A nanobody against a DUF2087 domain-containing protein from Rhodobacterales

Target sequence, possibly one domain of the protein: MGTQLYLYKPETITRALQNLRAQIIRDGEPGLEHVEALLQLRGDNLGPVPRKAKYHFRRGKLRVAIFAALRSGPCTGPEVVMRVCEAHGLAYEAMYRSVYAQLGQMKKSGYVRHEGRVWLAP

Starting nanobody, numbered sequentially rather than by an antibody scheme: EVQLQASGGGLVQAGGSLRLSCAASGSDFDVPRWAWYRQSPGKERELVAKSYSVITTYADSVKGRFTISNDAAKNTVDLQMNSLKPEDTAVYYCNADTYIPEGDDYYFEEVWGQGTQVTVSS

Predicted complex (target, then binder):
């Protein structure tokens, strides 16, 4: 006897594809274009970008991106996140906690200051 | 700890306008994300608008009528509500994800305001 086929409701399939897309983005796996194409063919929204997107910044690259964001002067935290995300094609909602965590580490190491609502290079 | 204080609600005629304000107070903190939610009787709380730096998103039911804006210097977020309809009647809640430095470390804390009633009469 072979494996029986289970027929899922359309919304279950949509959620599964959206979750797979989110996992591919988080993990940097191949197949993003194919999953997005399937969602589009079905008339589905692509879904949210994962809350904790996995981005494979090589060692020191996020720090370099933050310094680049601060080059033009003091920035609020959201401005730093926005500039990093724009420069690297990243979603703000997926990245802001990671950028703030890196800012915190850079502050601890003396590479940046946090004064009032702004971040500064020394 | 960060606290949110919302204001600006009230009773208004259909077609009218209201501006909601929410101020964050506390020691040293940043707000990387602001949001407004609302809850009508018998319904689940729904997202109205989100603000990240200059990026904004809106629920479809309020696009073109509501504008979210933030002031990083004052740590405030506003919701300008124009062309109000009876269906906009709800308790409105401001919401913030906050970054809080603590010694050599930090943490994130999501905080909520107490809600403010908006009532739109026909």
């Amino acid at each position: 006897m072979g494996t029986q086929l289970y027929l899922y409701k359309p919304e279950t399939i949509t959620r599964a594809l959206q979750n797979l897309r989110a996992q591919i983005i988080r993990d940097g796996e191949p197949g993003l274009e194919h999953v997005e194409a399937l969602l589009q063919l079905r008339g589905d929204n692509l879904g949210p970008v994962p809350r904790k997107a996995k981005y494979h910044f090589r060692r020191g690259k996020l720090r370099v991106a933050i310094f680049a964001a601060l080059r033009s002067g003091p920035c609020t935290g959201p401005e730093v996140v926005m500039r990093v995300c724009e420069a690297h094609g990243l979603a703000y909602e997926a990245m802001y906690r990671s950028v703030y965590a890196q800012l915190g580490q850079m502050k601890k190491s003396g590479y940046v200051r946090h004064e009032g609502r702004v971040w500064l290079a020394p | 700890e960060v606290q949110l204080q919302a204001s600006g609600g009230g009773l208004v005629q259909a077609g009218g306008s209201l501006r909601l304000s929410c101020a964050a107070s506390g020691s040293d903190f940043d707000v990387p994300r602001w949001a407004w939610y609302r809850q009508s009787p018998g319904k689940e709380r729904e997202l109205v608008a989100k603000s990240y730096s200059v990026i904004t998103t809106y629920a479809d039911s309020v696009k073109g009528r509501f504008t979210i804006s933030n002031d990083a210097a004052k740590n405030t977020v506003d919701l300008q509500m124009n062309s109000l309809k009876p269906e906009d009647t709800a308790v409105y809640y401001c919401n913030a994800d906050t970054y809080i430095p603590e010694g050599d470390d930090y943490y994130f804390e999501e905080v909520w305001g107490q809600g403010t009633q908006v009532t739109v009469s026909s």

All structures and effects described here are computed predictions, and none has been confirmed by experiment.

Trial 1. Binder Asp30, in CDR1, was changed to Tyr. The aspartate had hydrogen-bonded to target Tyr100, His114 and Trp119 while resting against the Tyr100 ring. The predicted effect was strongly negative, and the starting design was retained. The variant could not be placed reliably on the target. A compact carboxylate can accept hydrogen bonds from several directions, which a much larger phenol probably could not do in the same space.

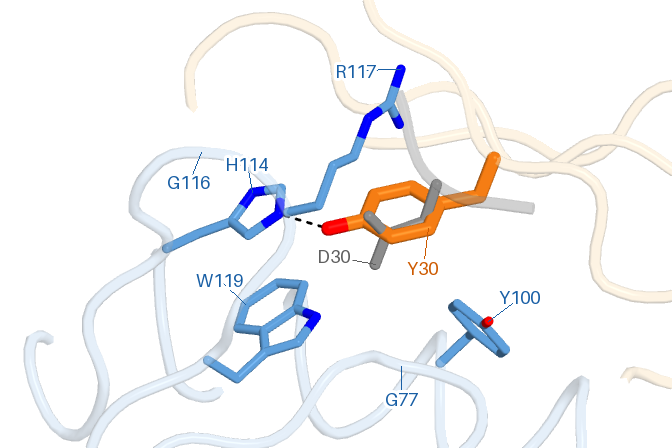
Asp30 to Tyr, with the old side chain in gray, the new one in orange and target residues, including Tyr100, His114 and Trp119, in blue. These views use one predicted model apiece and draw its polar contacts as dashes; the discussion ignores those that don't recur across predictions.

Trial 2. Binder Tyr52 to Lys, in CDR2, was combined with Phe108 to Tyr, in CDR3. Tyr52 had lain against target Tyr92 and Glu93, hydrogen-bonding to the latter, and Phe108 against target Arg97 and Tyr100. The pair was computed to be highly unfavorable and was dropped. No dependable binding arrangement emerged, so there were no contacts to explain the loss, and neither change could be blamed alone.

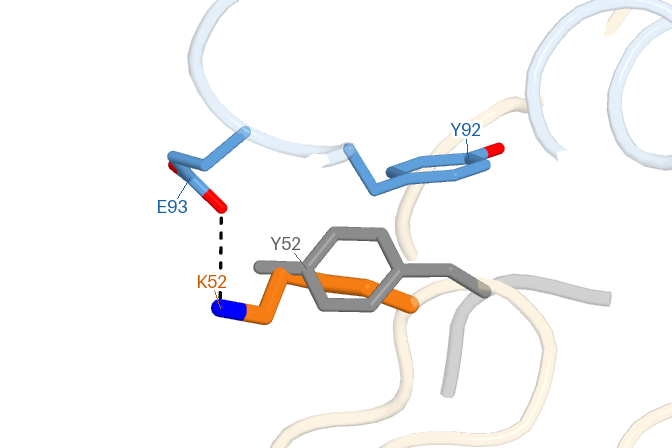
Tyr52 to Lys, beside target Tyr92 and Glu93.

Trial 3. Binder Tyr52 was changed to Met, removing the ring that met target Tyr92 and Glu93 and the hydroxyl that bonded to Glu93. The variant outperformed the starting design in silico and became the best design so far. Met52 touched the same residues without the hydrogen bond. Binder Ser53 and Ile55 now also reached target Tyr92, and binder Arg33 reached target Tyr96. The flexible, nonpolar methionine may have let its neighbors settle closer to this helix.

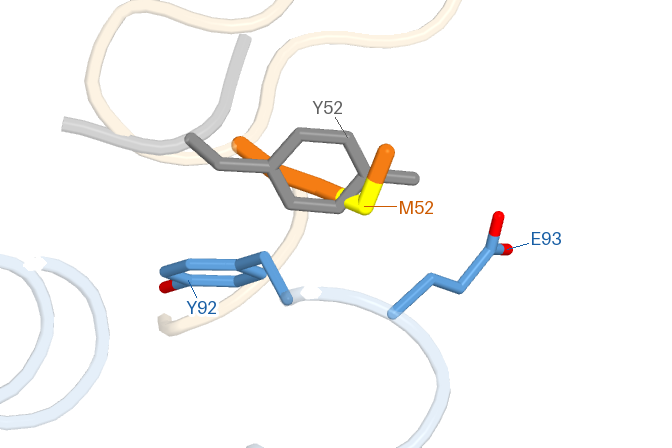
Tyr52 to Met, beside target Tyr92 and Glu93.

Trial 4. Binder Tyr99, a CDR3 residue lying against target Tyr100 and Trp119, was changed to Phe. This was predicted to be beneficial and was carried forward. Phe99 kept the same partners, so the contacts alone did not explain the gain. One possibility is that the hydroxyl had been partly buried among aromatic rings, giving up water without finding a hydrogen bond on the target.

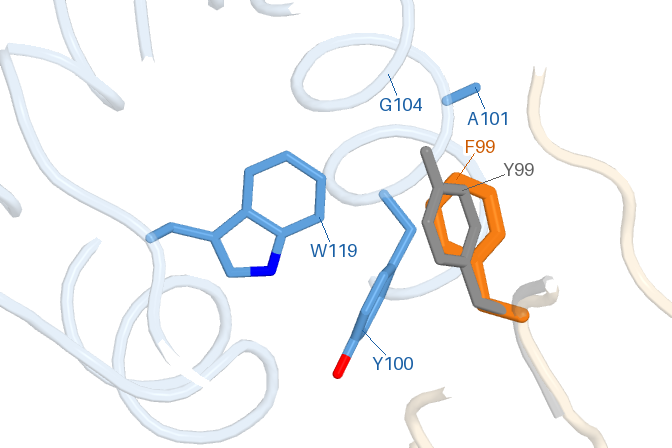
Tyr99 to Phe, with target Tyr100, Ala101, Gly104 and Trp119.

Trial 5. Binder Tyr58 to Val, in CDR2, was paired with Pro101 to Ile, in CDR3. Neither original residue had made lasting contact with the target. The predicted effect was positive, and both changes joined the best design so far. Val58 remained off the interface, whereas Ile101 lay against target Lys107, His114 and Trp119, and binder Tyr106 gained a hydrogen bond to the backbone of target Ala101. Added nonpolar packing by isoleucine is the likelier cause, although the changes were never separated.

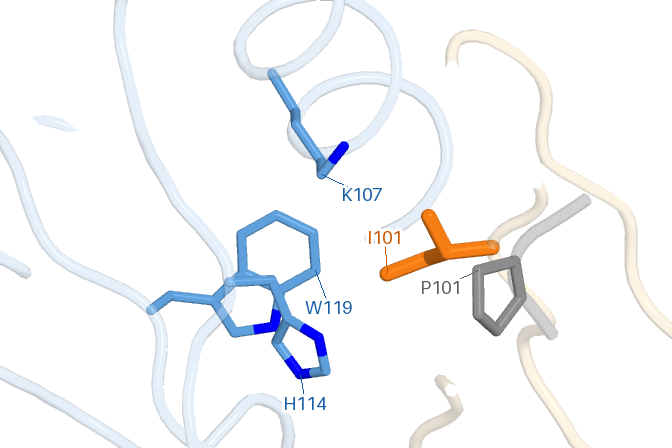
Pro101 to Ile, with target Lys107, His114 and Trp119.

Trial 6. Binder Thr57, a CDR2 residue with no consistent target partner, was changed to Asn. The change was predicted to be neutral and was not kept. Asn57 touched target Asn45, but a contact between polar side chains outside the main site probably offered little over their contact with water.

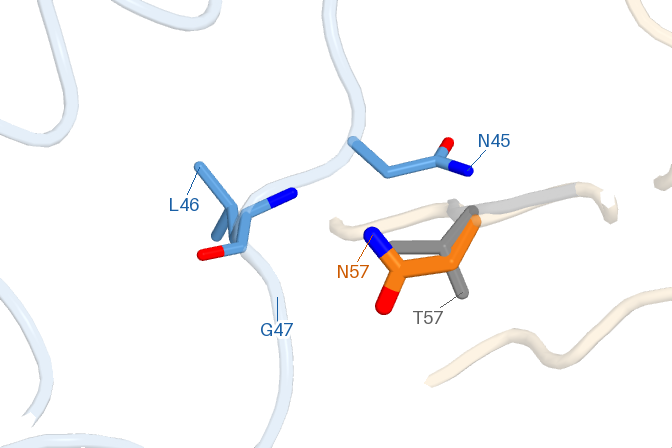
Thr57 to Asn near target Asn45, Leu46 and Gly47, with the earlier binder superimposed on the new pose.

Trial 7. Binder Phe108, whose ring rested on target Arg97 and Tyr100, was changed to Gln. The variant underperformed the best design so far in silico and was set aside. Gln108 still touched Arg97 and hydrogen-bonded to its backbone, but no longer reached Tyr100. The new polar bond apparently did not repay the loss of hydrophobic surface.

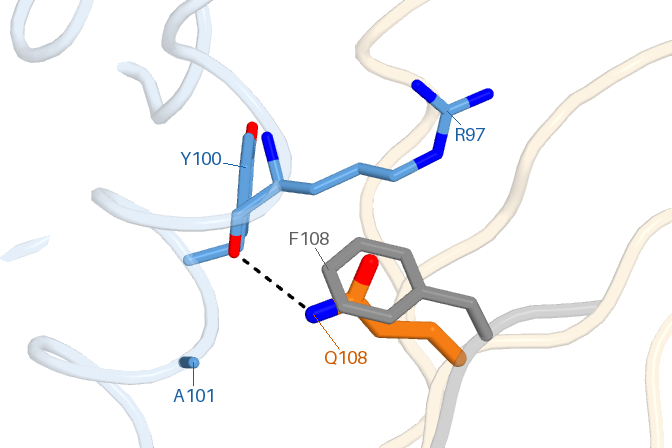
Phe108 to Gln, with target Arg97, Tyr100 and Ala101.

Trial 8. Binder Arg33, in CDR1 and in contact with target Tyr96, was changed to Lys. The computed effect was negligible, so arginine stayed. Lys33 preserved the Tyr96 contact and added a salt bridge to target Glu93. Surface ion pairs often yield little because both charges must shed water, which may have applied here.

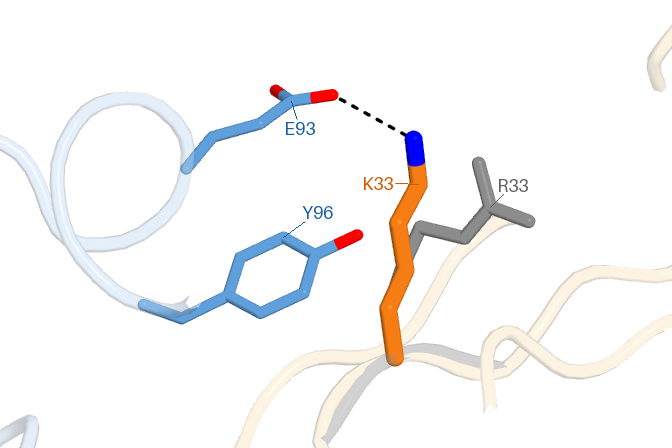
Arg33 to Lys near target Glu93 and Tyr96, with the earlier binder superimposed on the new pose.

Trial 9. Binder Phe99 to Trp was combined with Tyr106 to Arg. Phe99 had touched target Tyr100 and Trp119, while Tyr106 had covered target Ala101, Gly104 and Gln105, hydrogen-bonding to Gln105 and the Ala101 backbone. The pair was computed to be unfavorable and was discarded. Trp99 kept Tyr100 but exchanged Trp119 for Ala101, and Arg106 kept only Gly104 and sat near the positive charge of target Lys107. Binder Asp28 and Asp30 lost their hydrogen bonds to target His114, and binder Ile101 parted from Lys107. Excess bulk at 99, lost bonds and repulsion at 106, or both could have been responsible.

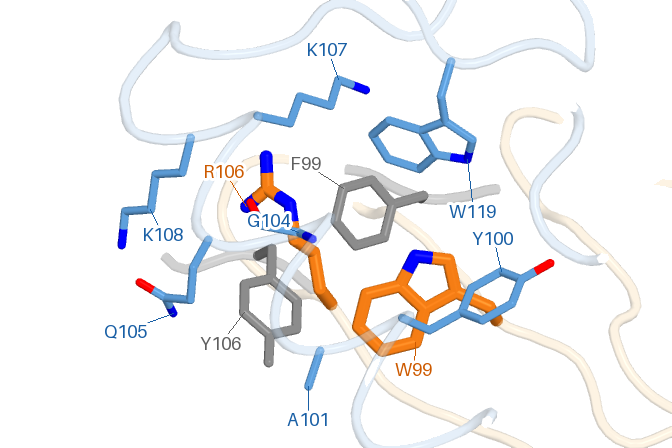
Tyr106 to Arg and Phe99 to Trp, with target residues including Tyr100, Ala101, Gln105, Lys107 and Trp119.

Trial 10. Binder Ser27 to Asn and Arg33 to Tyr were made together in CDR1. Ser27 had no regular target contact, and Arg33 lay against target Tyr96. The variant performed on a par with the best design so far in silico, and neither change was adopted. Asn27 found no partner and Tyr33 still met Tyr96, suggesting that this contact did not require a positive charge.

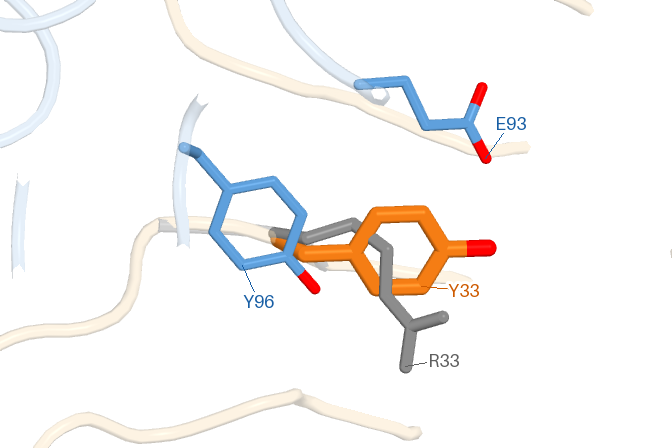
Arg33 to Tyr, with target Glu93 and Tyr96.

Trial 11. Binder Phe108, the partner of target Arg97 and Tyr100, was changed to Met. This was predicted to be neutral, and phenylalanine remained. Met108 leaned on target Tyr96 instead, while binder Tyr106 lost both its packing and its backbone hydrogen bond with target Ala101. Set beside the glutamine result, this suggested that nonpolar character at 108 mattered more than a ring or a particular partner.

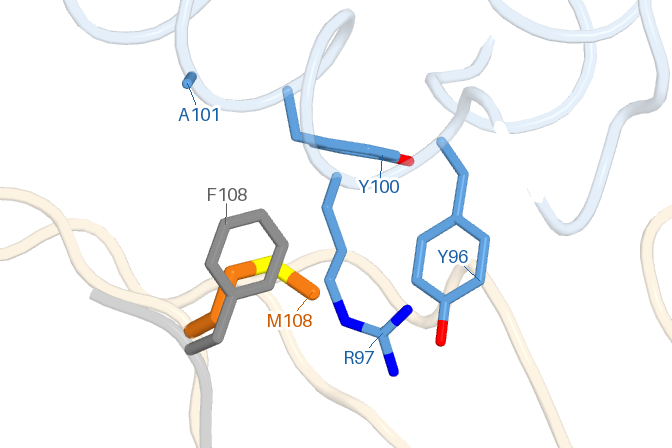
Phe108 to Met, with target Tyr96, Arg97, Tyr100 and Ala101.

Trial 12. Binder Pro32, in CDR1, was changed to Phe. The proline had nestled against target Tyr96 and Tyr100, with its backbone hydrogen-bonded to target Tyr92. The change was predicted to be severely deleterious and was rejected. Phe32 retained those contacts, but target Tyr96 lost its contact with binder Arg33 and its hydrogen bond to binder Asp97, and target Tyr92 lost binder Ile55. The larger ring may have pushed these neighbors away, or the loop may have depended on proline's rigidity.

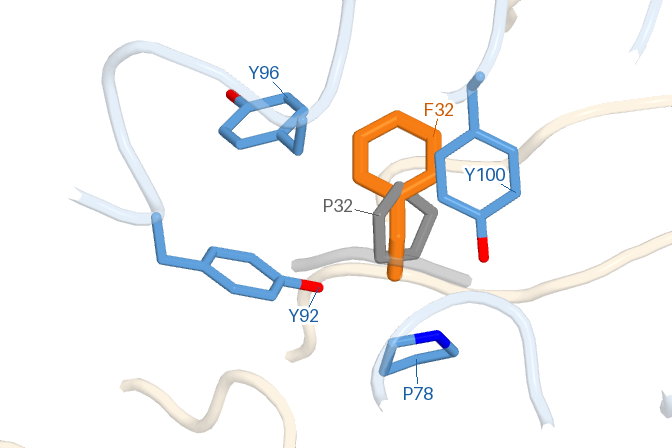
Pro32 to Phe, with target Pro78, Tyr92, Tyr96 and Tyr100.

Trial 13. Binder Asp104, a CDR3 residue that only grazed target Lys108, was changed to Glu. The predicted effect was close to nil, and the change was left out. Glu104 made equally marginal contact, so a longer reach did not appear sufficient to establish a salt bridge with this lysine.

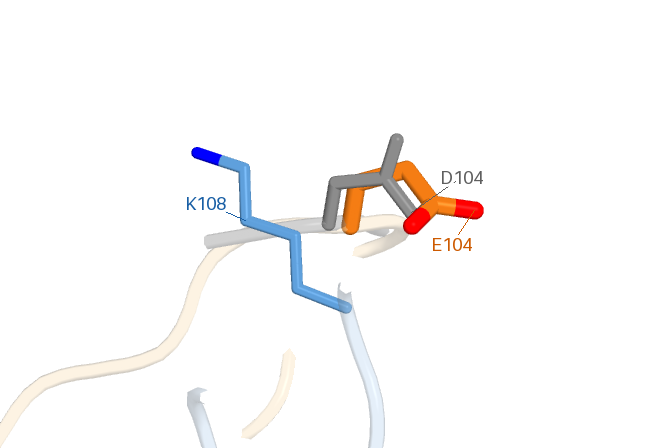
Asp104 to Glu, beside target Lys108.

Trial 14. Binder Val54 to Phe, in CDR2, was paired with Phe99 to Leu. Val54 had just brushed target Met82, and Phe99 had rested on target Tyr100 and Trp119. The variant underperformed by a wide margin in silico and was dropped. Phe54 made no lasting target contact, while Leu99 kept both partners. Binder Asp30 lost its hydrogen bond to target His114, and binder Ile55 separated from target Tyr92. Leucine may have fitted the aromatic patch less well than a flat ring, or Phe54 may have disturbed CDR2; the trial could not distinguish these.

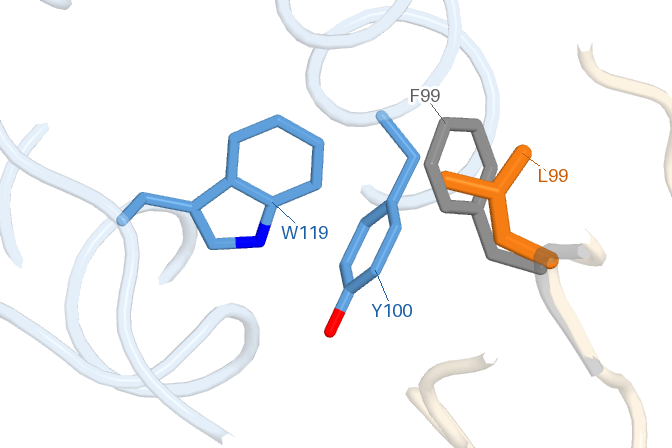
Phe99 to Leu near target Tyr100 and Trp119, with the earlier binder superimposed on the new pose.

Trial 15. Binder Pro32 to Ser was combined with Phe108 to Tyr. Pro32 had touched target Tyr96 and Tyr100 and bonded through its backbone to Tyr92, while Phe108 had met target Arg97 and Tyr100. The pair was computed to be very unfavorable and was not retained. Both new residues preserved those contacts, and Tyr108 added hydrogen bonds to the backbone of target Arg97 and Ala101. However, binder Tyr106 lost its hold on Ala101, and binder Asp97 no longer packed against Tyr96. The new hydroxyl at 108 may have displaced Tyr106, and serine may have loosened CDR1, but neither change was tested alone.

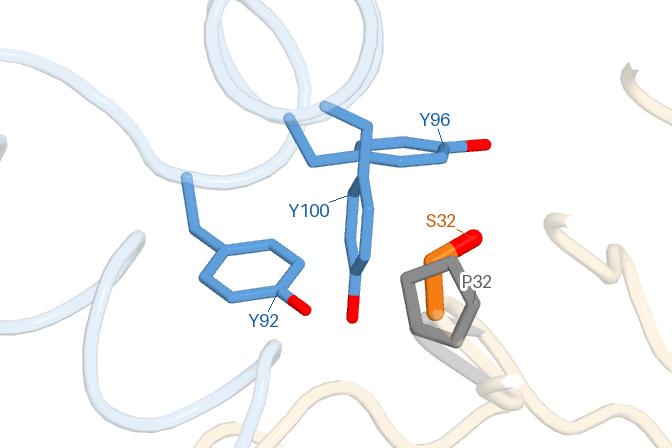
Pro32 to Ser near target Tyr92, Tyr96 and Tyr100, with the earlier binder superimposed on the new pose.

Trial 16. Binder Asp104, in glancing contact with target Lys108, was changed to Tyr. The change was predicted to be neutral and was not kept. Tyr104 did lie against the lysine, but with aspartate, glutamate and tyrosine faring alike, this position probably contributed little.

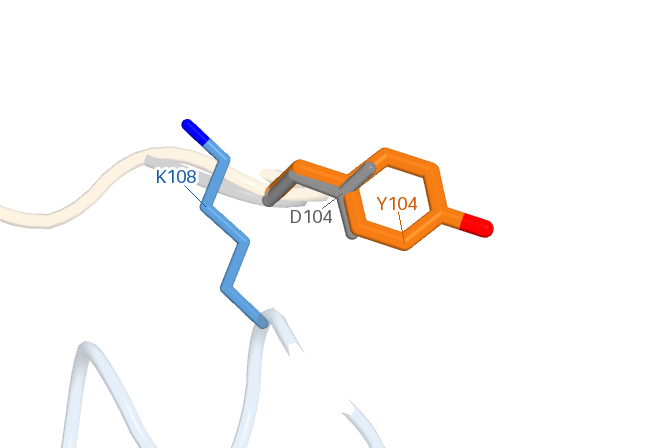
Asp104 to Tyr, beside target Lys108.

The best design overall came from trial 5 and carried Tyr52 to Met, Tyr58 to Val, Tyr99 to Phe and Pro101 to Ile. It greatly outperformed the starting design in silico, and its interface was predicted with confidence.

Final sequence: EVQLQASGGGLVQAGGSLRLSCAASGSDFDVPRWAWYRQSPGKERELVAKSMSVITTVADSVKGRFTISNDAAKNTVDLQMNSLKPEDTAVYYCNADTFIIEGDDYYFEEVWGQGTQVTVSS

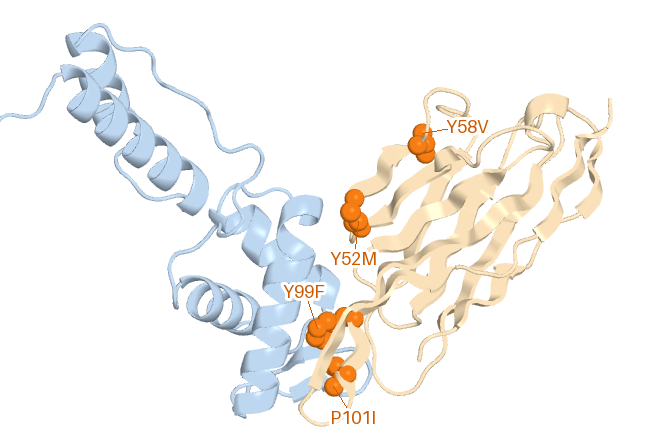
The final complex, with the target in pale blue, the binder in pale orange and the side chains that differ from the start as orange spheres.

The predictions favor a binder that covers the target's helical face at Tyr92, Tyr96 and Tyr100 and extends onto the strand residues His114 and Trp119. In CDR1, they favor a small hydrogen-bond acceptor, Asp30, facing target Tyr100, His114 and Trp119, and a compact, rigid Pro32 against the tyrosines. Around these, they favor nonpolar side chains: flexible Met at binder position 52, Phe rather than Tyr at 99, Phe or Met at 108, and probably Ile at 101, which was only introduced alongside Val58. The modelled interface also pairs binder Lys50 with target Glu93, binder Asp97 with target Tyr96 and Arg97, and binder Tyr106 with target Ala101 and Gln105, although none of these was changed in isolation.

The predictions disfavor large aromatic residues at binder positions 30 and 32, and polar Gln at 108. Evidence from paired changes also argues for caution with Ser32, Lys52, Phe54, Trp or Leu at 99, Tyr108, and a positive charge at 106 near target Lys107. Binder positions 27, 33, 57 and 104 tolerated the changes tried without benefit, even when a contact was added. Overall, the predictions favor close nonpolar packing on the target's aromatic residues that leaves the hydrogen bonds of binder Asp30, Asp97 and Tyr106 intact.